The target is an HTH arsR-type domain-containing protein from Chloroflexota.

Target sequence: MIDKCDISSVDEQTAGRVASLFESLSDPTRVRIISALVAGEVNVGDLVQAMGLSKSAISHQLRGLRDKRVIRARKKGRKVFISLDDEHISELFKRGLDHVCHE

Starting nanobody, numbered sequentially along the chain: ELQLVESGGGLVQAGGSLTVSCAASGFTLGIDAMGWSRQAPGKERELVAYINSNGNANYEDTVKGRFTISRDNAKNTLYLQMNSLKPEDTAMYYCARTVIGVGLRTYWGQGTQVTVSG

Computed backbone of the complex, before any changes:
């Protein structure tokens, strides 16, 4: 099925999935995490340093985002790298940023 | 012109102490976290310590209790006091400022070499 969703009919299940995606962007901390990832894969240690929050606070947020398939993770040795799960998440962030910056 | 300039590196005997400094010029010290990373020959750069937005210090486990990060906003300077140095602390030490924009961007200094002889 090329179109997994029928955009001529947005049933409750599809609406719920879209709502869940937007919930991932409804928190400033999560938005900043997503912002850090739009240019590519990032080491979690670098993200923790950039956020200026505790490792546990960031790990909690990353777990939530991973469970919702907003991000994915891979390990390389002792390091963990994260990236956005697909390009649509990046596009949603960029559109939101454009809107709030208005120009 | 934005600059981060490290200084204070050198040769020190195991068990000794050394303080490295990072002078920031051409910008106000960032709202974002700043920190120290190090890179030993043949190894990946690793975070050593950082100061979060609340001013709280965080350390990599292998340096806890030996290293102290601090910041003097009046002098636009970041410090790393290193005590009880070991040969495995030998590395190029970099001051870093990490900014979250569209993507993650880290601004690095040129580095200062710390060599610990046994």

All structures and binding effects described here are computed predictions, and none is an experimental measurement.

The first design makes two swaps in the nanobody, Gly35Ala in CDR1 and Asn52Val in CDR2, and predicted binding is essentially unchanged. One adds a methyl group and the other trades a polar amide for a branched hydrocarbon. Neither this design nor the starting sequence can be placed reliably on the target, so there are no contacts to compare. The start remains our reference, the best design so far and the one on which new swaps are made.

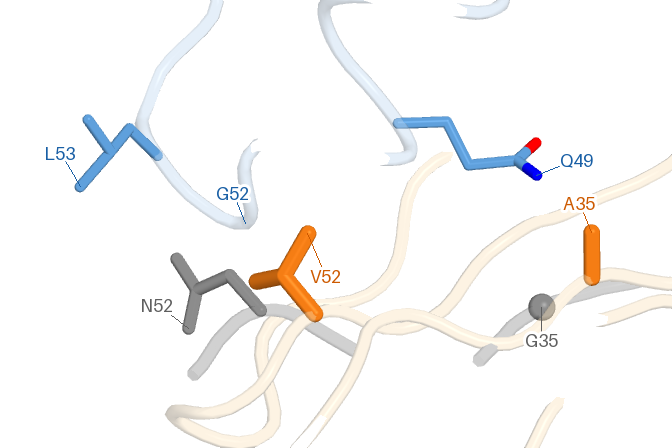
Asn52Val and Gly35Ala with target Gln49, Gly52 and Leu53, showing old side chains in gray, new ones in orange and target residues in blue. Throughout, dashed lines are the polar contacts of just the one model drawn; only those that persist from model to model count as bonds in the text.

Pairing Asn52Ser with Val102Pro in CDR3 leaves the modelled interaction about where it was. Serine is a shorter polar group, and proline restricts the loop backbone, but the nanobody still has no well-defined position on the target. Neither swap is kept.

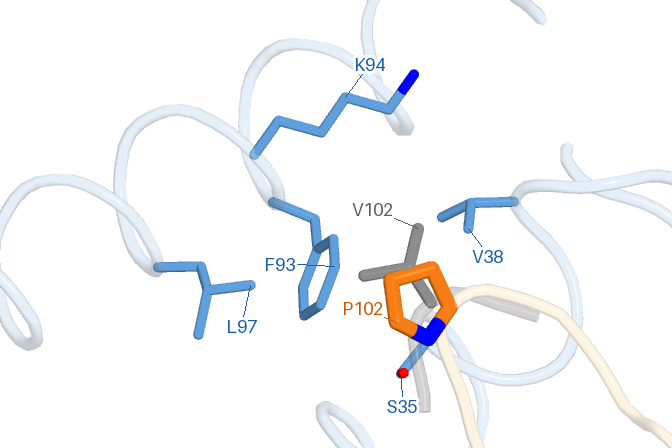
Val102Pro with target Ser35, Val38, Phe93, Lys94 and Leu97.

Ser53Thr in CDR2 together with Ile100Asn in CDR3 is predicted to diminish binding. Replacing a hydrophobic side chain with an amide is the larger chemical change and may remove useful nonpolar surface. Without a dependable complex, though, that is only a guess, and the threonine could share the blame.

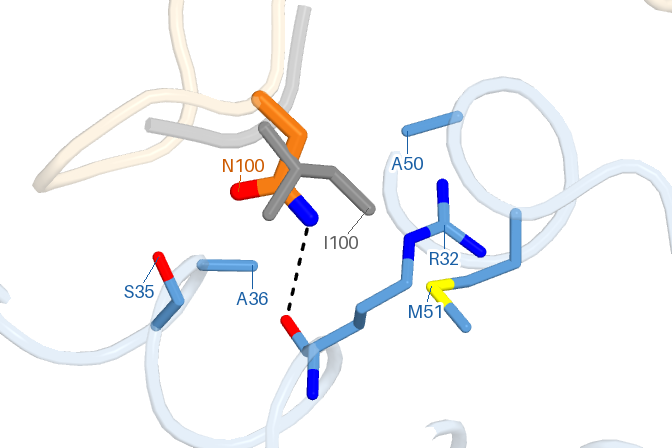
Ile100Asn with target Arg32, Ser35, Ala36, Ala50 and Met51.

With Asn52Gln and Ser53Thr, predicted binding holds roughly steady. Both CDR2 swaps are conservative, each adding a carbon while keeping the same polar group. The binding geometry stays unresolved, and the reference stands.

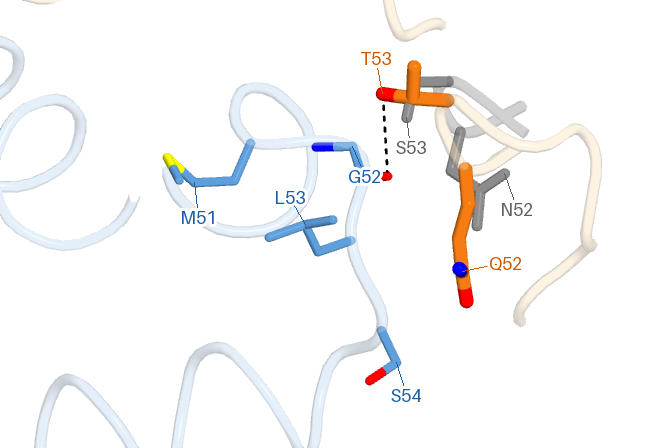
Asn52Gln and Ser53Thr beside target Met51, Gly52, Leu53 and Ser54.

When CDR3 takes Ile100Tyr and Leu104Met, the modelled interaction gets weaker. Branched aliphatic side chains give way to a bulky phenol and a flexible thioether. Shape may matter here as well as hydrophobicity, but there are no trustworthy contacts to test that idea against.

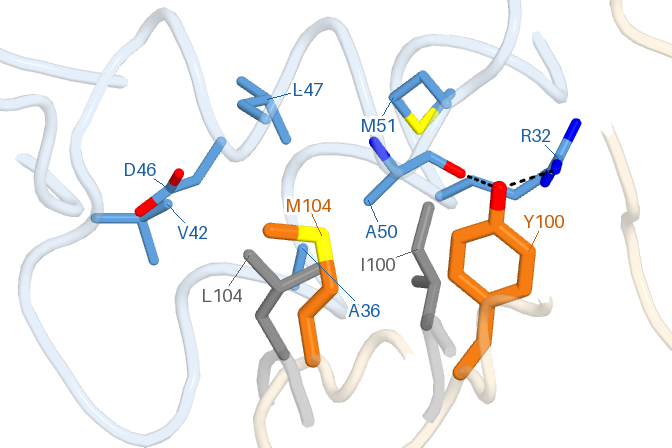
Ile100Tyr and Leu104Met with target Arg32, Ala36, Val42, Asp46 and Ala50.

Combining Gly35Arg with Leu104Val is also predicted to diminish binding. The first puts a long, charged side chain where there was none, and the second shortens a hydrophobic one. The complex is too uncertain to show which matters, and both are dropped.

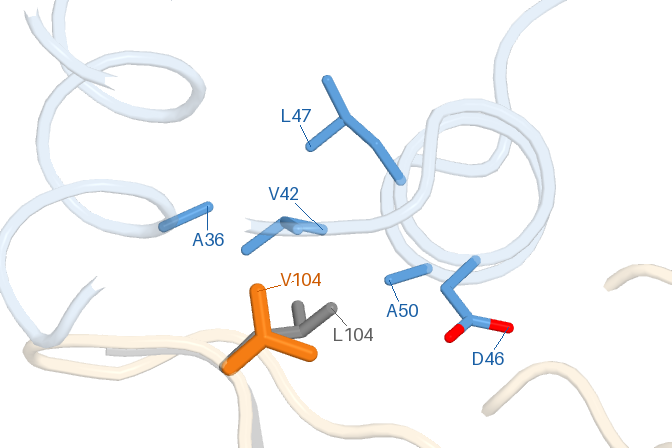
Leu104Val with target Ala36, Val42, Asp46, Leu47 and Ala50.

Ala33Ser, alone in CDR1, makes no appreciable difference to predicted binding. The added hydroxyl offers hydrogen bonding for little extra bulk, but in this background it does not settle the nanobody onto a site. The starting sequence is still the reference.

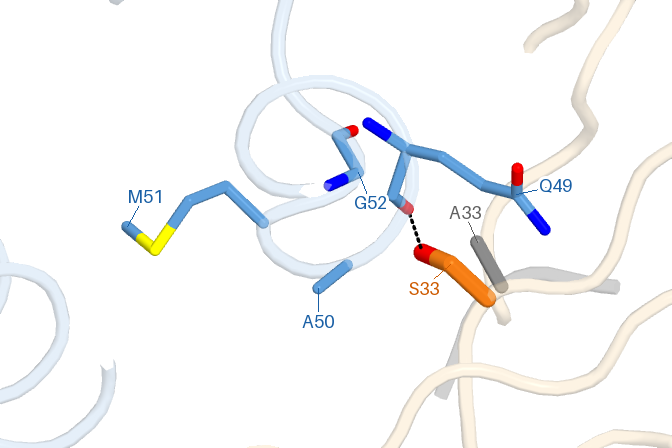
Ala33Ser beside target Gln49, Ala50, Met51 and Gly52.

With Ile100Tyr and Val102Tyr in CDR3, the modelled interaction gets weaker. Two compact aliphatic side chains become large aromatic ones, which may be hard to accommodate, though there is no reliable structure to confirm it. All three designs that have replaced binder Ile100 have fared worse, but each has carried a second swap.

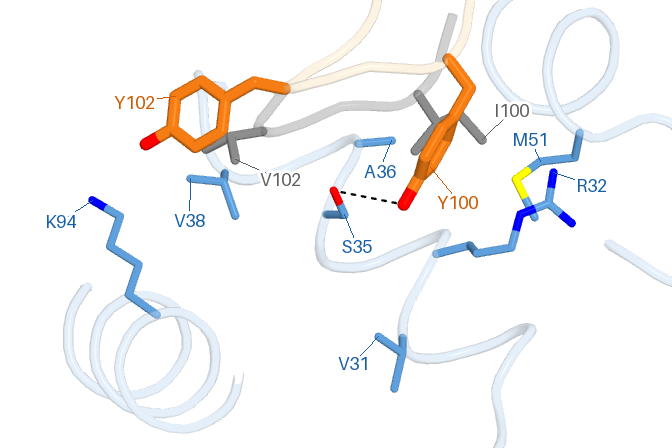
Ile100Tyr and Val102Tyr with target Arg32, Ser35, Ala36, Val38, Met51 and Lys94.

Tyr50Trp, alone in CDR2, is predicted to boost binding, and this design becomes the reference. The nanobody now takes up a well-defined position. Its Trp50 lies against target Val48, Gln49, Gly52 and Lys55 and forms a hydrogen bond to the backbone of target Leu53. The indole seems well suited to this spot at the end of a helix: glycine leaves room for a broad, flat ring, and the ring NH can donate to an exposed carbonyl. Tyrosine presumably covers less of the patch and holds its donor in a different place.

We can now read other contacts too. Binder Ala33 and Thr98 rest on target Ala50, while CDR3 reaches over to the helix carrying target Ser35 and Ala36.

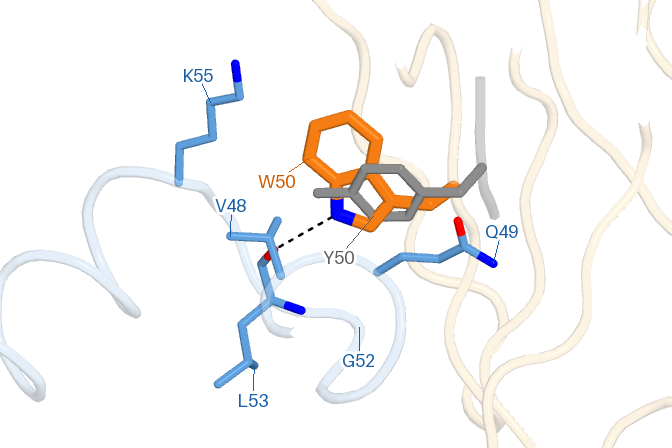
Tyr50Trp with target Val48, Gln49, Gly52, Leu53 and Lys55.

Ala33Phe in CDR1 and Ala96Thr at the base of CDR3 are together predicted to diminish binding sharply. In the reference, the methyl of binder Ala33 touches target Ala50, and the backbone of binder Ala96 hydrogen bonds to target Gln49. After the swaps, the nanobody loses its defined position. A phenyl ring probably cannot fit where a methyl already meets the target, although the branched threonine could also disturb the base of the loop.

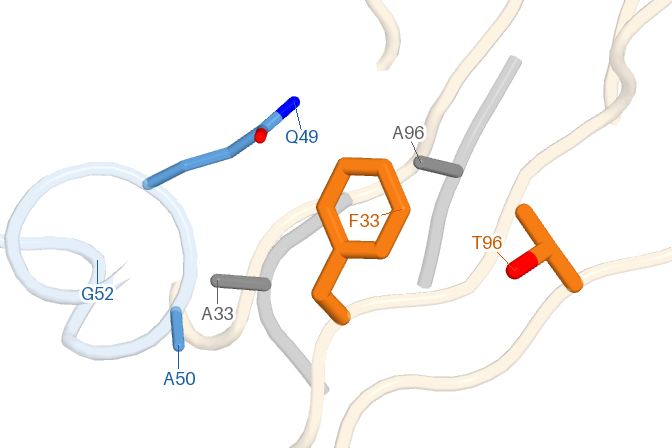
Ala33Phe and Ala96Thr with target Gln49, Ala50 and Gly52.

The single swap Ile100Ala makes the modelled interaction much weaker. The isoleucine spans two target helices, touching Arg32 and Ala36 on one and Ala50 and Met51 on the other. With alanine there is no longer a dependable complex. Here the loss belongs to one position, and the likely reason is that a methyl group is too short to fill the largely nonpolar space between those helices. The reference keeps Ile100.

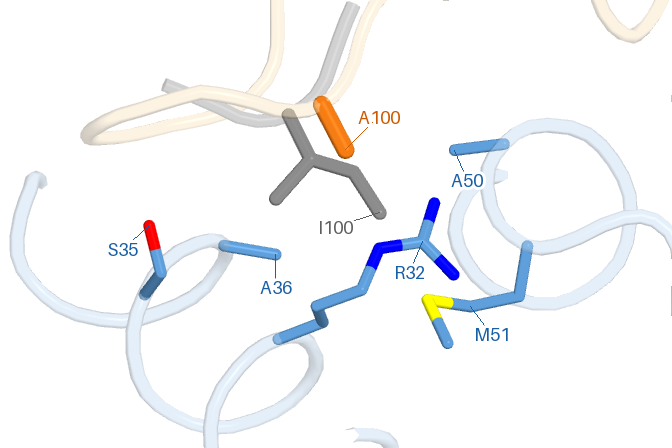
Ile100Ala with target Arg32, Ser35, Ala36, Ala50 and Met51.

Gly101Leu with Leu104Phe, both in CDR3, is predicted to diminish binding by a wide margin. Beforehand, the backbone of binder Gly101 hydrogen bonds to target Ser35, and binder Leu104 nestles against target Ala36, Val42 and Asp46. Afterwards, the nanobody cannot be placed with any certainty. Both swaps add bulk where the loop runs close to the target, so either might push it away, and losing glycine may also restrict how the backbone turns.

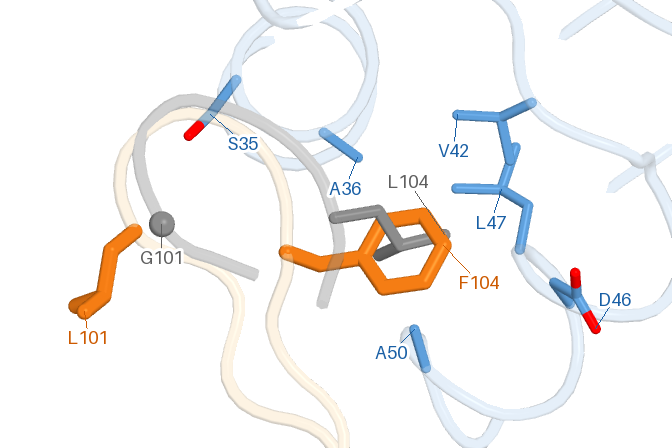
Leu104Phe and Gly101Leu with target Ser35, Ala36, Val42, Asp46 and Ala50.

When Thr28Ile in CDR1 is combined with Trp50Tyr, the modelled interaction gets far weaker. Binder Thr28 has no persistent contact with the target, whereas Trp50 covers the patch around target Gly52 and bonds to the Leu53 backbone. The binding geometry becomes unresolved again, as it was in every earlier design with tyrosine here. That points to the loss of the indole, although Thr28Ile is not tested separately.

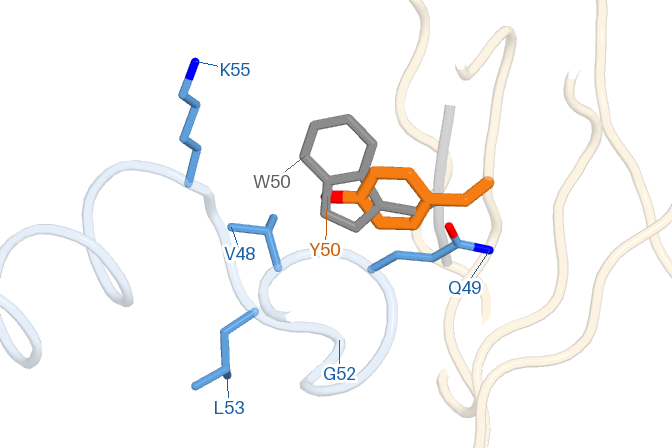
Trp50Tyr with target Val48, Gln49, Gly52, Leu53 and Lys55.

Ala33Ser in CDR1 together with Thr98Tyr in CDR3 is predicted to boost binding greatly, and both swaps join Trp50 in the new reference. Binder Ser33 keeps the contact that alanine made with target Ala50 and adds a hydrogen bond to that residue's backbone. Binder Tyr98, like the threonine before it, hydrogen bonds to target Gln49 and touches Ala50, but it now also lies against target Asp46 and Gln49, covering more of the helix face.

The surroundings adjust as well. Target Gln49 gives up its hydrogen bond to the backbone of binder Ala96 and gains one to the backbone of binder Trp36. Binder Leu47 meets target Gly45, and binder Leu104 reaches target Ala50. It is tempting to credit the tyrosine, since Ala33Ser alone made no difference, but that comparison was made without Trp50 and without a settled complex. The gain has to be assigned to the pair.

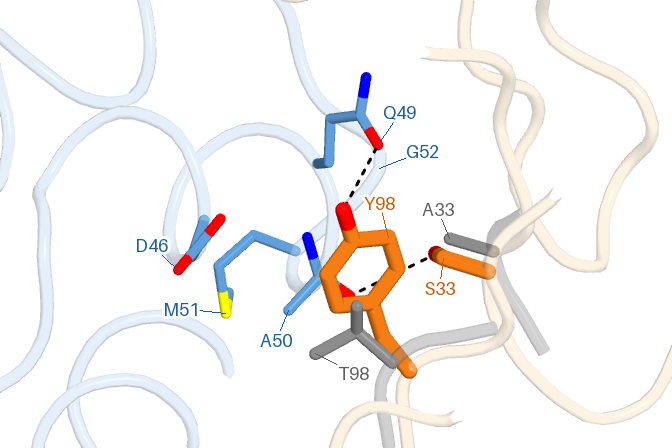
Thr98Tyr and Ala33Ser with target Asp46, Gln49, Ala50, Met51 and Gly52.

At the same two positions, Ser33Asp and Tyr98Arg make the modelled interaction much weaker. The serine and tyrosine both rested on target Ala50 and each supplied a hydrogen bond, while the charged pair yields no reliable complex. Aspartate normally cannot donate to a backbone carbonyl as serine can, and it is costly to bury. Arginine might in principle pair with target Asp46, but it may be a poor substitute for a ring lying along the helix.

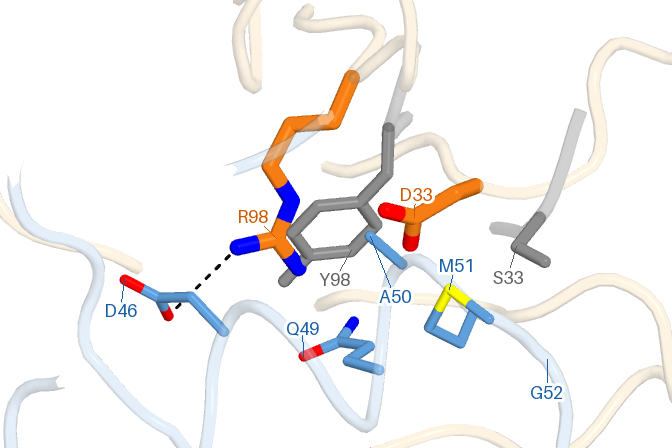
Tyr98Arg and Ser33Asp with target Asp46, Gln49, Ala50, Met51 and Gly52.

A design carrying Ser33Thr and, in CDR3, Gly103Asn is predicted to diminish binding severely. In the reference, binder Gly103 comes close enough to target Ser35 for their backbones to hydrogen bond, and binder Ser33 sits against target Ala50. The new design has no settled position. Threonine retains the hydroxyl, but its extra methyl may crowd the contact. Asparagine may obstruct the close approach that glycine allows. These two effects cannot be separated here.

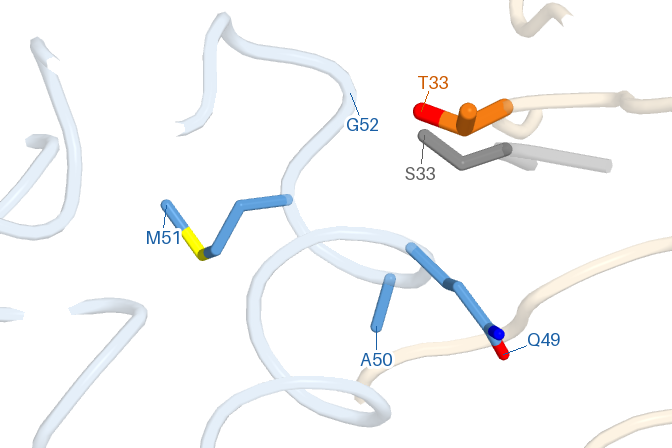
Ser33Thr beside target Gln49, Ala50, Met51 and Gly52.

With Trp50Gln and Gly103Ile, the modelled interaction gets far weaker, and the nanobody's placement becomes uncertain. Glutamine could still offer a donor to the backbone of target Leu53, but it lacks the broad face that tryptophan lays against target Val48, Gln49, Gly52 and Lys55. Isoleucine puts a branched side chain right at the backbone bond to target Ser35. Either swap could plausibly account for the loss.

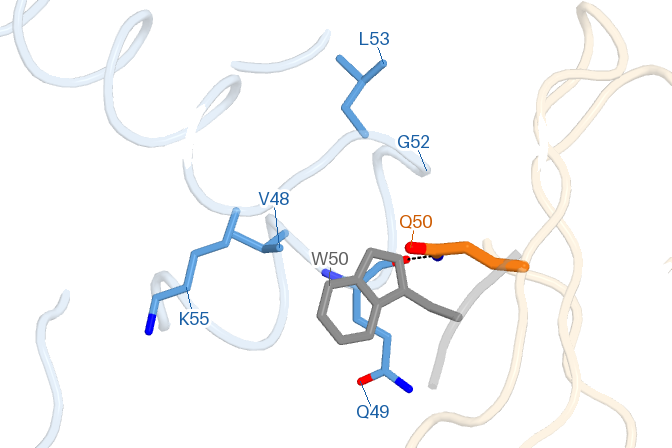
Trp50Gln with target Val48, Gln49, Gly52, Leu53 and Lys55.

Pairing Ser33Asp with Leu104Ile is predicted to diminish binding steeply. In the reference, binder Leu104 makes a main-chain hydrogen bond with target Ala36 and fits among target Ala36, Val42, Asp46 and Ala50. No dependable contacts can be read after the swaps. Aspartate at binder position 33 has now appeared in two large losses, consistent with a charge being unwelcome beside the target Ala50 backbone. Still, isoleucine moves the branch point closer to the main chain and could spoil the fit in its own right.

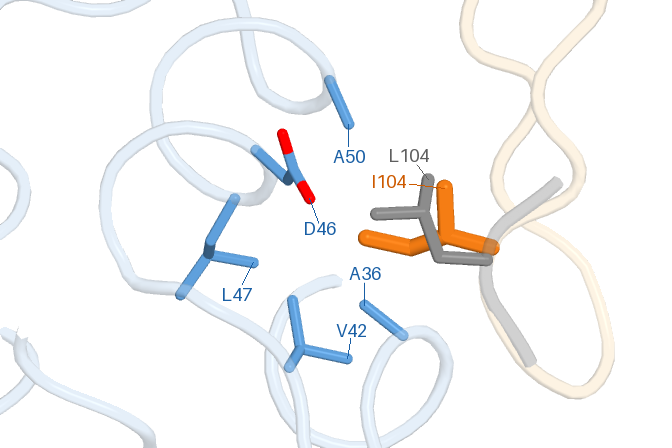
Leu104Ile with target Ala36, Val42, Asp46, Leu47 and Ala50.

When CDR3 takes Val102Leu and Thr106Ile, the modelled interaction gets stronger, and both swaps are kept. Binder Val102 touched only target Val38, and the longer leucine holds that contact while also reaching target Lys94. Binder Thr106 had no lasting contact, whereas isoleucine rests against target Asp46. Both new partners are charged, but their side chains also contain methylene groups that a hydrocarbon can lean on. The gain probably comes from this wider packing, though we cannot say how it divides between the two swaps.

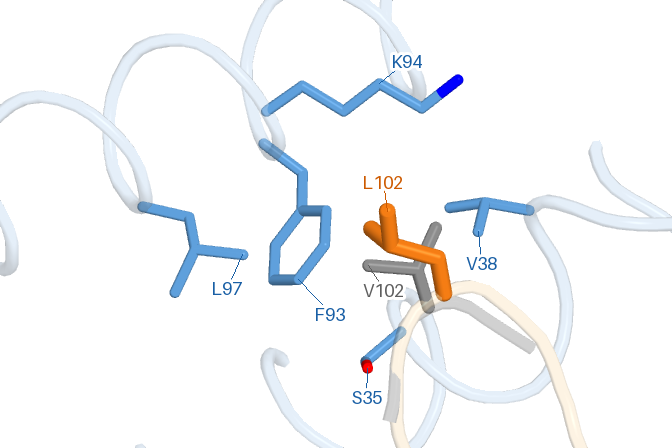
Val102Leu with target Ser35, Val38, Phe93, Lys94 and Leu97.

This last reference is the best design overall. It carries Ala33Ser, Tyr50Trp, Thr98Tyr, Val102Leu and Thr106Ile, has a well-defined modelled interface, and is predicted to bind far better than the start.

Final sequence: ELQLVESGGGLVQAGGSLTVSCAASGFTLGIDSMGWSRQAPGKERELVAWINSNGNANYEDTVKGRFTISRDNAKNTLYLQMNSLKPEDTAMYYCARYVIGLGLRIYWGQGTQVTVSG

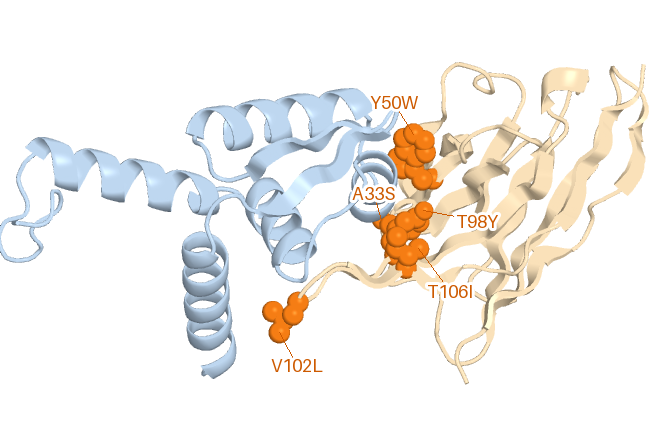
The whole final complex, with the target in pale blue, the nanobody in pale orange and the side chains that differ from the start as orange spheres.

Taken together, the predictions favor a binder that covers the target helix running from Gly45 to Met51 and hydrogen bonds to the exposed backbone at its end. The clearest preferences, each supported by a single swap, are tryptophan at binder position 50, for its broad ring and NH donor, and isoleucine at 100, with enough aliphatic bulk to bridge two helices. A small hydroxyl side chain at 33 and tyrosine at 98 are favored as a pair around target Gln49 and Ala50. So are leucine at 102 and isoleucine at 106, which extend the packing to target Lys94 and Asp46.

The best model also keeps glycines at binder positions 101 and 103, whose backbones bond to target Ser35, and leucine at 104 against target Ala36 and Val42. Around this core, binder Asn52 and Asn58 bond to the backbone of target Gly52. The framework contributes too, although its contacts are untested by swaps: binder Trp36, Ser37 and Leu47 meet target Gln49, binder Glu44 and Arg45 meet target Lys79, and binder Glu60 forms a salt bridge with target Lys55.

The predictions argue most directly against shrinking the binder's side chains at 50 or 100. On the less certain evidence of paired swaps, they also discourage bulk or negative charge at 33, arginine at 98, polar or aromatic replacements at 100, side chains at 101 or 103, and reshaping the leucine at 104.